# Side-chain replacements in a minibinder against a MarR family repressor

The surface covered by this binder ran along the target's N-terminal helix, where hydrophobic side chains lie among asparagines and basic residues, and extended to the start of the next helix and a nearby loop. The target was a MarR family transcriptional regulator from Eubacteriales, the 2-MHQ and catechol-resistance regulon repressor.

Target sequence: MIELKLIIGLNRTVNKINRKTAFLCKQNGLTLSQFAVLEALYHKGDMSVGSVKDSILSTDGTIPVVVGNLVKNGFITKRKASNDKRSNILSLTEKGRDIIKKVYPMNEKLIVEELARLKDYEKEELLRLLKKLGS

Starting binder sequence: SKNMSKEGKRILRKLKKKIKKTIDRIYSLFEEAKKNNSDKVRKQIRKAIKRLFQLNFEYNEKLAYHSN

Predicted starting complex, target first:
């Protein structure tokens, strides 16, 4: 069944990339979940904890623990939202910005290298198809 | 196996088992969809696929953390 083969193939590809990213993160003192939070804040700016939960793949509901460790290590700050004190807003510190600026380009290089087996027209076609599936 | 702690190995084995169960469930749901391709079955497939990707994400995080 081709649909199942496609899902397994996508899973293998994403898993291979995520494994390389996870080891890169460890070499820089980060977990994969910590990197995912920092990357989200870097690209999207300040975010609620709820928005961060929705934007990353972490599986075990450990976002409070991940956020707590990022605050403890000085990578982010957490403050209550002015209009909803039960909602927390996350912001990068200068230390958090510095580490993501270091690690993000290294991760980009890993992704480029992993996808280099596809020709340019194959990458463009895959992107088109992924956008079609995501719409 | 080399420099990984006993606890690290245990965590990874549990995650690998969950991943296998989730793959098996996806197979079963696709077989169900051949017979009854309802909105409920399609929703269950999407949820199982999301869980598979989340479990693989966690596995790789734990693998890196518990590896030398």
């Amino acid at each position: 069944m081709i649909e199942l083969k496609l899902i397994i193939g996508l899973n293998r590809t994403v898993n291979k990339i995520n494994r390389k990213t996870a080891f890169l993160c460890k070499q820089n003192g980060l977990t994969l979940s910590q990197f995912a939070v920092l990357e989200a804040l870097y690209h999207k700016g300040d975010m609620s904890v709820g928005s961060v939960k929705d934007s990353i793949l972490s599986t075990d509901g450990t976002i409070p623990v991940v956020v707590g460790n990022l605050v403890k290590n000085g990578f982010i700050t957490k403050r209550k939202a002015s209009n909803d004190k039960r909602s927390n807003i996350l912001s990068l510190t200068e230390k958090g910005r510095d580490i993501i600026k270091k690690v993000y380009p290294m991760n980009e290089k890993l992704i480029v290298e992993e996808l280099a087996r596809l020709k340019d027209y194959e990458k463009e076609e895959l992107l088109r198809l992924l956008k079609k599936l995501g719409s | 196996s080399k420099n990984m702690s006993k606890e690290g190995k245990r965590i990874l084995r549990k995650l690998k088992k969950k991943i296998k169960k989730t793959i098996d469930r996806i197979y079963s749901l696709f077989e169900e969809a051949k017979k009854n391709n309802s909105d409920k079955v399609r929703k269950q497939i999407r949820k199982a696929i999301k869980r598979l990707f989340q479990l693989n994400f966690e596995y790789n995080e734990k693998l890196a953390y518990h590896s030398n």

The 68-residue binder made most of its contacts through its second helix, while its first helix covered the target's N-terminus. Each variant was compared with the parent, meaning the best design up to that point. All structures and effects on the interface were computed rather than measured.

## A64Y

Tyrosine replaced Ala64 in the binder's second helix. The alanine lay against target Ala22 and Phe23, and its backbone hydrogen-bonded to target Lys26. The replacement was predicted to destabilize the complex severely. The binder could no longer be placed reliably, probably because a space suited to a methyl group could not hold an aromatic ring.

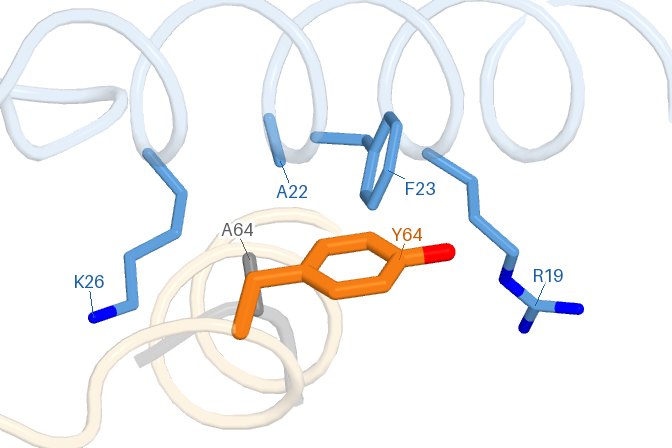
A64Y, with the old side chain in gray, the new one in orange, and target Arg19, Ala22, Phe23 and Lys26 in blue. Dashes in these pictures mark polar contacts in a single prediction; the text counts only contacts that most of the models share.

## I49W

Binder Ile49, which rested on target Ile7 from the second helix, became tryptophan. Predicted stability was about the same, and the parent was kept. Tryptophan still met Ile7, although binder Phe53 lost contact with target Leu10 and binder Asn60 lost its hydrogen bond to the backbone of target Asn15. The site seemed to tolerate extra bulk without rewarding it.

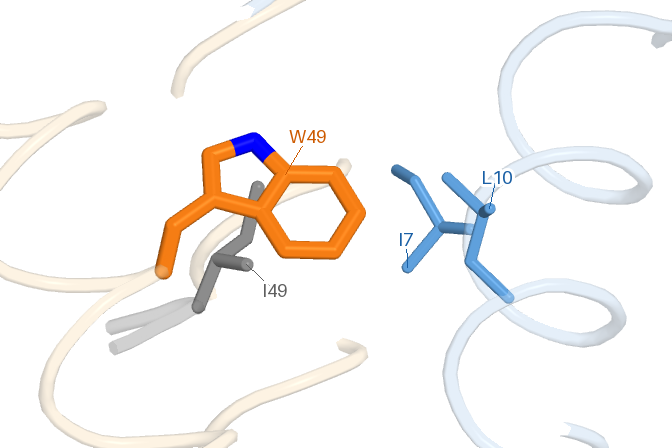
I49W beside target Ile7 and Leu10.

## Y65R

Near the end of the second helix, binder Tyr65 only grazed target Lys26. Replacing it with arginine was predicted neither to stabilize nor to destabilize the complex appreciably. The arginine brushed target Lys26 and Thr31, suggesting that neither side chain was engaged enough to matter.

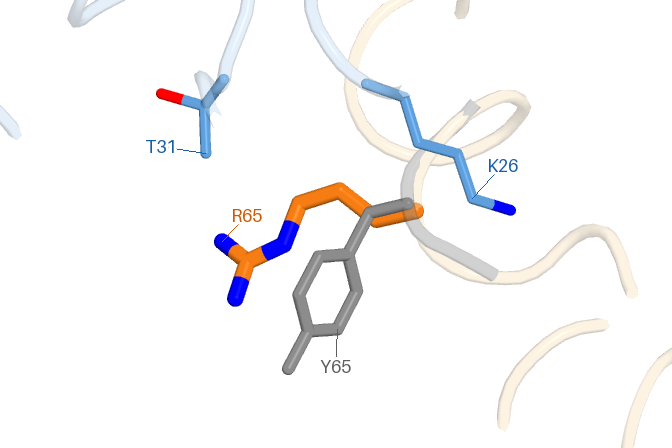
Y65R near target Lys26 and Thr31.

## N60R

Arginine took the place of binder Asn60, a second-helix residue that hydrogen-bonded to target Asn15 and Arg19 and lay against Asn18 and Arg19. A large destabilization was predicted, and no dependable binding arrangement emerged. One plausible cause was the placement of a long, positively charged side chain beside the target's own Arg19.

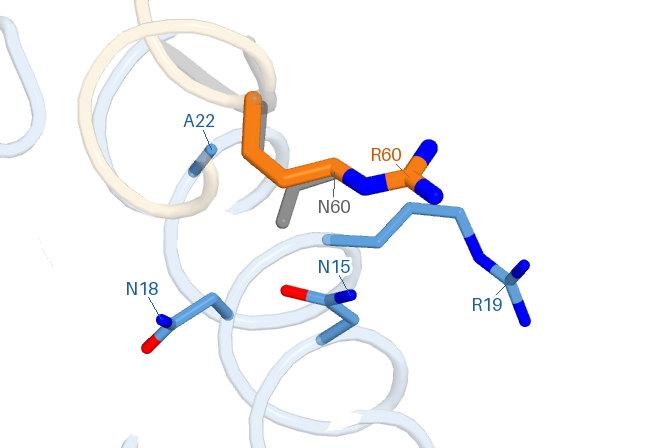
N60R with target Asn15, Asn18, Arg19 and Ala22.

## E61G

Binder Glu61, in the second helix, became glycine. The glutamate had nestled against target Thr31 and Leu32, hydrogen-bonding to Thr31, Ser33 and the backbone of Leu32 and Ser33. This variant was predicted to destabilize the complex. Glycine made none of those bonds and only skimmed target Ala22 and Leu32. A carboxylate suits the exposed backbone NH groups at the start of a helix, so losing that pairing was the likely cost.

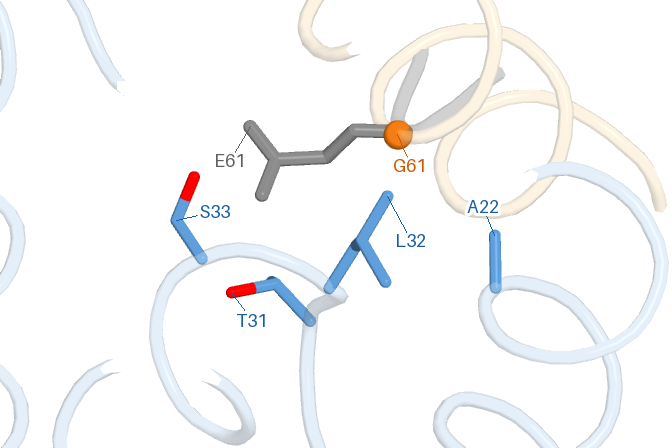
E61G with target Ala22, Thr31, Leu32 and Ser33.

## I23V

In the first helix, binder Ile23, which just reached target Ile8, was shortened to valine. The computed stability of the complex hardly moved. Valine had no persistent contact with the target, so the original touch had probably contributed little.

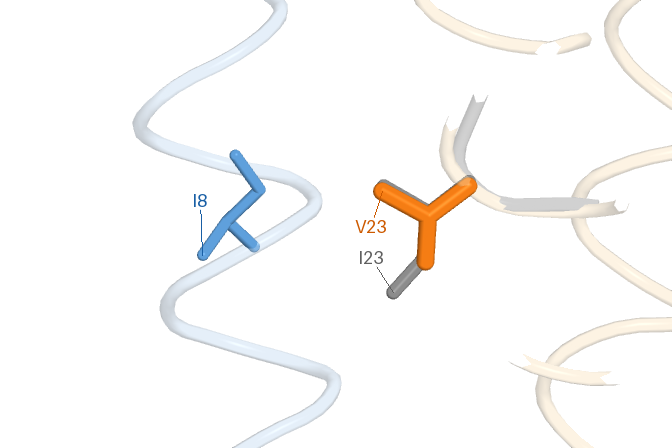
I23V near target Ile8.

## A33L/V41I

Binder Ala33 in the first helix became leucine, and Val41 in the second became isoleucine. Neither original residue touched the target consistently. Together the replacements left predicted stability essentially unchanged. The new side chains also stayed off the interface, which may explain the indifference, though binder Asn60 lost its bond to the backbone of target Asn15.

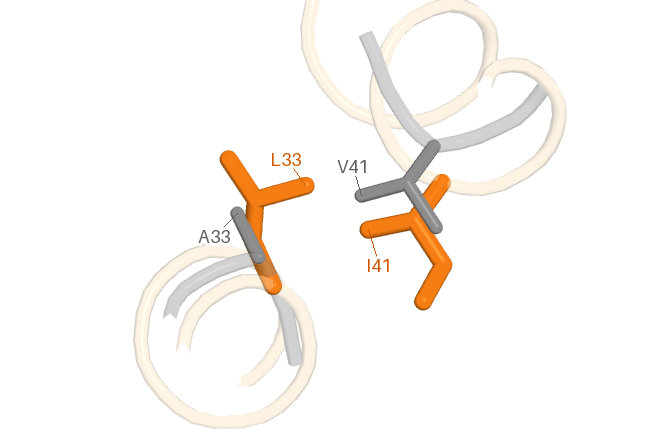
A33L/V41I, with no target residue close enough to be drawn.

## L63A

Binder Leu63 leaned on target Arg19 and Phe23 from the second helix and was trimmed to alanine. The complex was predicted to be about as stable as before. Alanine made no lasting target contact, binder Phe30 lost target Leu4, and binder Asn60 lost its bonds to target Arg19 and the Asn15 backbone. The contacts did not explain why these losses cost so little.

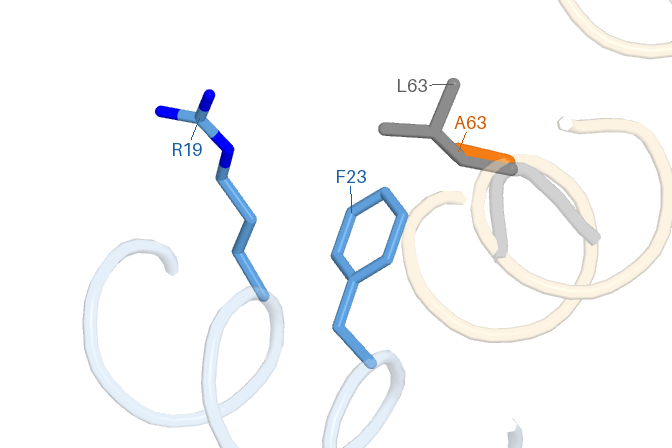
L63A beside target Arg19 and Phe23.

## Y27K/N60Y

With the starting design still the parent, lysine replaced binder Tyr27, which touched target Leu4 from the first helix. Tyrosine also replaced binder Asn60, with its hydrogen bonds to target Asn15 and Arg19 and its contact with Asn18. The pair was predicted to stabilize the complex, and this variant became the parent.

Lys27 kept the Leu4 contact, while Tyr60 lay across target Asn15, Asn18 and Arg19 without the old hydrogen bonds. Binder Asn56 gained contact and a hydrogen bond with target Asn15, and binder Leu63 lost target Arg19. A flat, neutral ring may have suited these amide and guanidinium groups where a charged arginine had not, but neither replacement was tested alone, so the credit could not be divided.

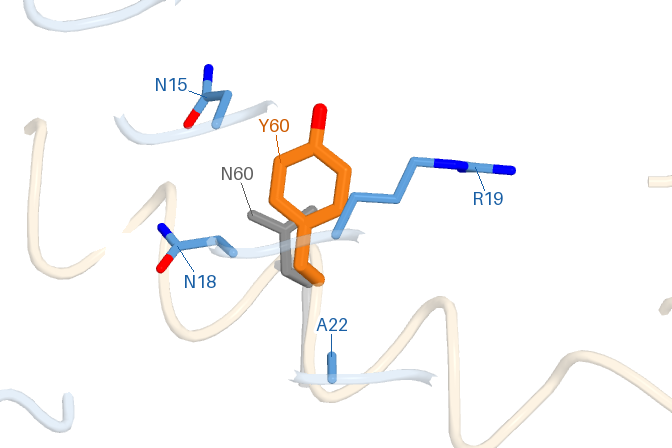
N60Y with target Asn15, Asn18, Arg19 and Ala22.

## M4I

Binder Met4, in the N-terminal loop and without a regular partner on the target, became isoleucine. The prediction was a more stable complex, so the replacement was carried forward. Ile4 also made no consistent target contact, leaving the gain unexplained by the interface.

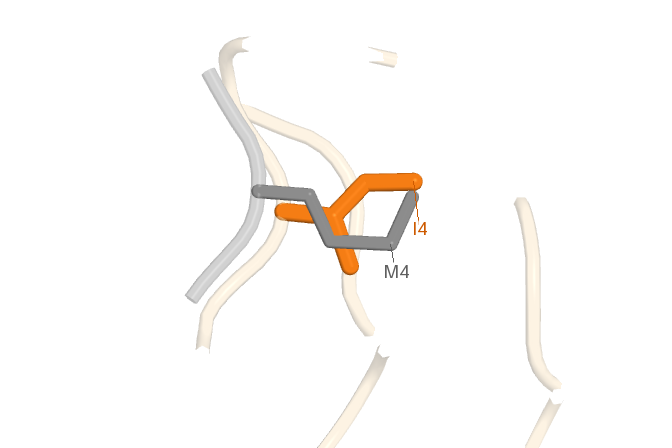
M4I, with no target residue near enough to show.

## A64F

Phenylalanine replaced binder Ala64, which in this parent sat against target Ala22, Phe23 and Lys26 and bonded to Lys26 through its backbone. The change was predicted to destabilize the complex greatly. As with tyrosine, the binder had no trustworthy placement. Since phenylalanine lacks tyrosine's hydroxyl, the shared bulk of the ring was the likelier problem.

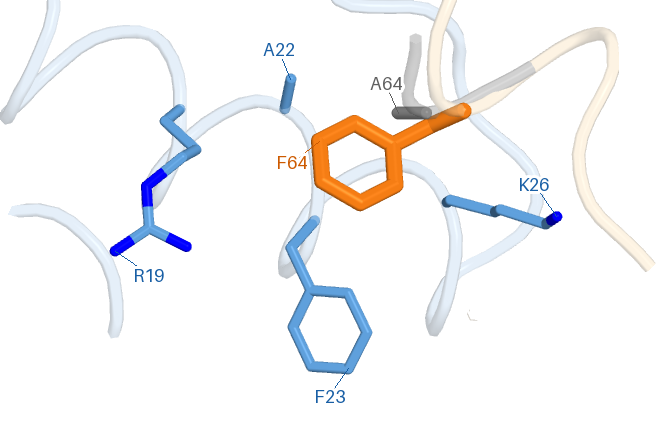
A64F with target Arg19, Ala22, Phe23 and Lys26.

## N56S

Binder Asn56, in the second helix, hydrogen-bonded to target Asn11 and Asn15 and rested against the latter. Serine in its place was predicted to stabilize the complex and joined the parent. Ser56 kept only the bond to Asn11. Binder Tyr60 also lost target Asn18, and binder Glu61 lost its bond to target Thr31. A smaller residue may have let the helices settle together more comfortably, but the contacts alone did not account for the improvement.

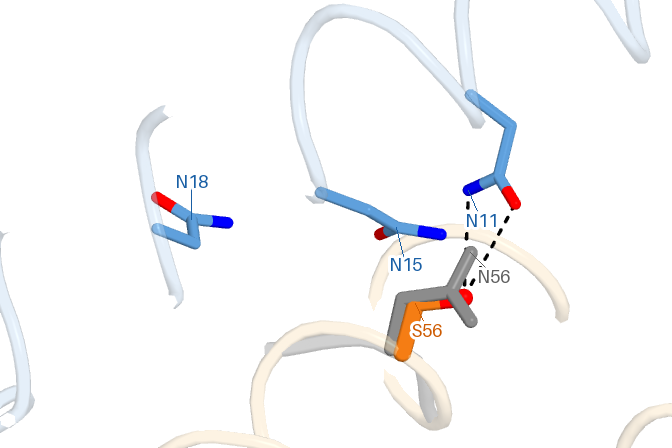
N56S beside target Asn11, Asn15 and Asn18.

## E61R

Arginine reversed the charge of binder Glu61, which still touched target Thr31 and Leu32 and bonded to Ser33 and the backbone of Leu32 and Ser33. The modelled complex was destabilized. Arginine contacted the same residues and kept a bond to Ser33, and binder Tyr60 regained target Asn18, but the backbone bonds were gone. As with glycine, the likely deficit was a side chain able to accept hydrogen bonds from backbone NH groups.

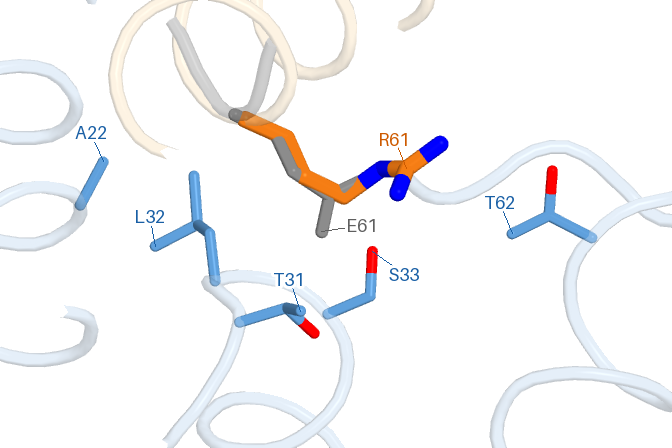
E61R with target Thr31, Leu32, Ser33 and their neighbors.

## F53R

Binder Phe53, which covered target Leu10, Asn11 and Val14 from the second helix, became arginine. Strong destabilization was predicted. Arginine left that patch and touched target Leu57 instead, presumably because a flexible, charged side chain was a poor match for a largely hydrophobic surface.

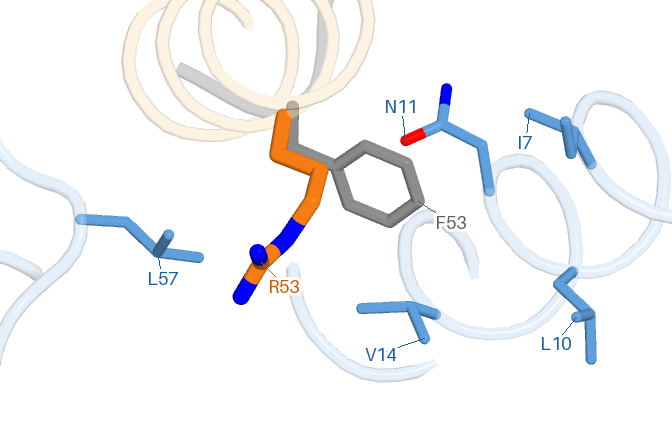
F53R with target Ile7, Leu10, Asn11, Val14 and Leu57.

## Q54Y

Tyrosine replaced binder Gln54, a second-helix residue that in this parent touched Thr59 in the target loop. The predicted effect on stability was negligible, and the parent stayed. The ring spread over target Leu57, Ser58 and Thr59, while binder Lys34 lost contact with target Met1. Covering more of this loop apparently brought no net benefit.

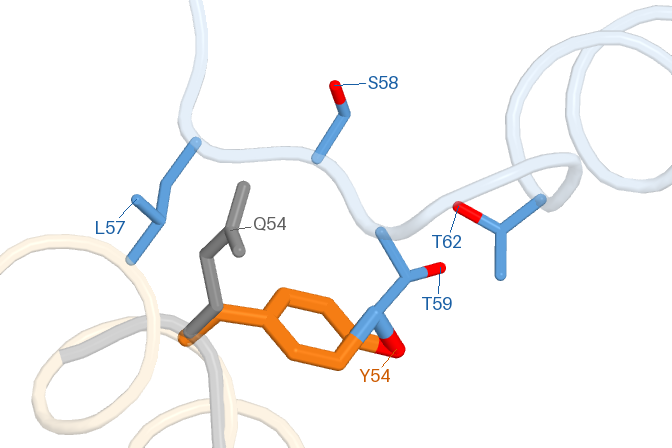
Q54Y beside target Leu57, Ser58, Thr59 and Thr62.

## F57S/E61L

Serine replaced binder Phe57, which reached from the second helix to target Leu32, Ser33, Leu57 and Ser58. Leucine replaced binder Glu61, the hydrogen-bonding partner of target Leu32 and Ser33. The combination was predicted to destabilize the complex sharply, and no reliable bound structure resulted. Removing an aromatic contact and the neighboring polar anchor together probably undermined this region, although the share due to F57S was not isolated.

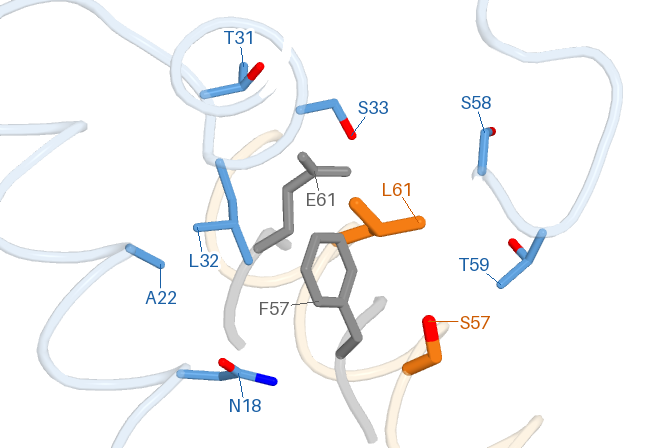
F57S/E61L with target residues including Thr31, Leu32, Ser33 and Ser58.

## F53I

Binder Phe53, seated on target Leu10, Asn11 and Val14, was exchanged for isoleucine. The computed result was a large destabilization. Like arginine, isoleucine touched target Leu57 instead of that patch. Binder Phe57 lost target Leu57, though binder Glu61 regained its bond to target Thr31. Hydrophobicity alone seemed insufficient here, pointing to a need for the reach and flat face of the ring.

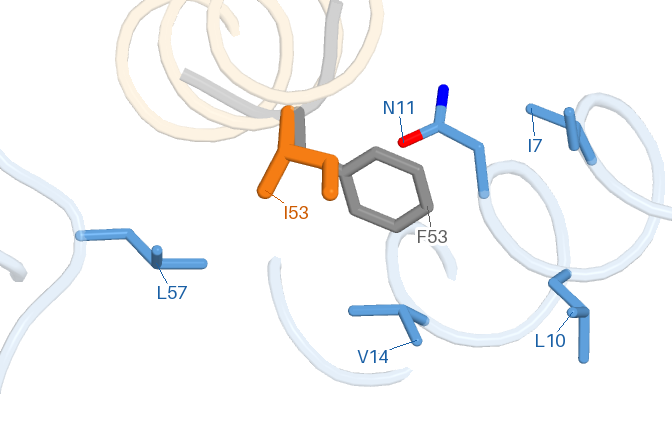
F53I with target Ile7, Leu10, Asn11, Val14 and Leu57.

## M4I/Y27K/N56S/N60Y

The best design overall carried M4I, Y27K, N56S and N60Y. Together they were predicted to stabilize the complex greatly relative to the start, and the interface was modelled with confidence.

Final binder sequence: SKNISKEGKRILRKLKKKIKKTIDRIKSLFEEAKKNNSDKVRKQIRKAIKRLFQLSFEYYEKLAYHSN

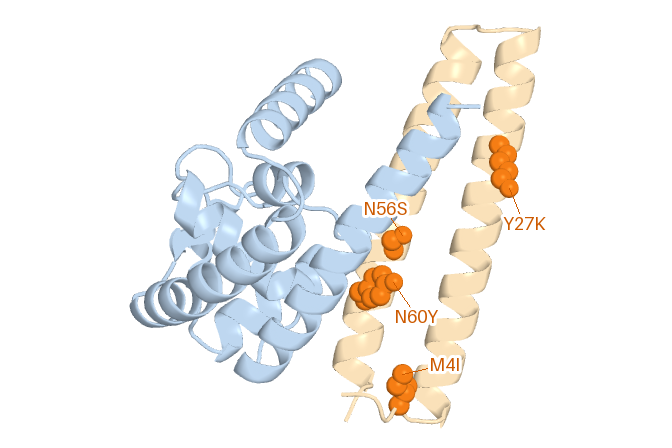
The final complex, with the target in pale blue, the binder in pale orange and the side chains that differ from the start as orange spheres.

## What this target wanted from a binder

The predictions favored an interface carried by one face of the binder's second helix. Position 53 did best with phenylalanine over target Leu10, Asn11 and Val14, position 61 with glutamate bonded to the backbone of target Leu32 and Ser33, and position 64 with a small alanine against target Ala22 and Phe23. Serine was preferred to asparagine at binder position 56, opposite target Asn11. Aromatic residues at binder positions 57 and 60 also belonged to the best design, as did Lys27, but the evidence for each came from paired replacements. Binder Ile4 was favored for no visible reason.

Binder positions 23, 49, 54, 63 and 65 tolerated the replacements tried without benefit, even when contacts were added. The predictions argued against large rings at binder position 64, arginine at 60 beside target Arg19, removal or reversal of the charge at 61, and giving up the aromatic ring at 53.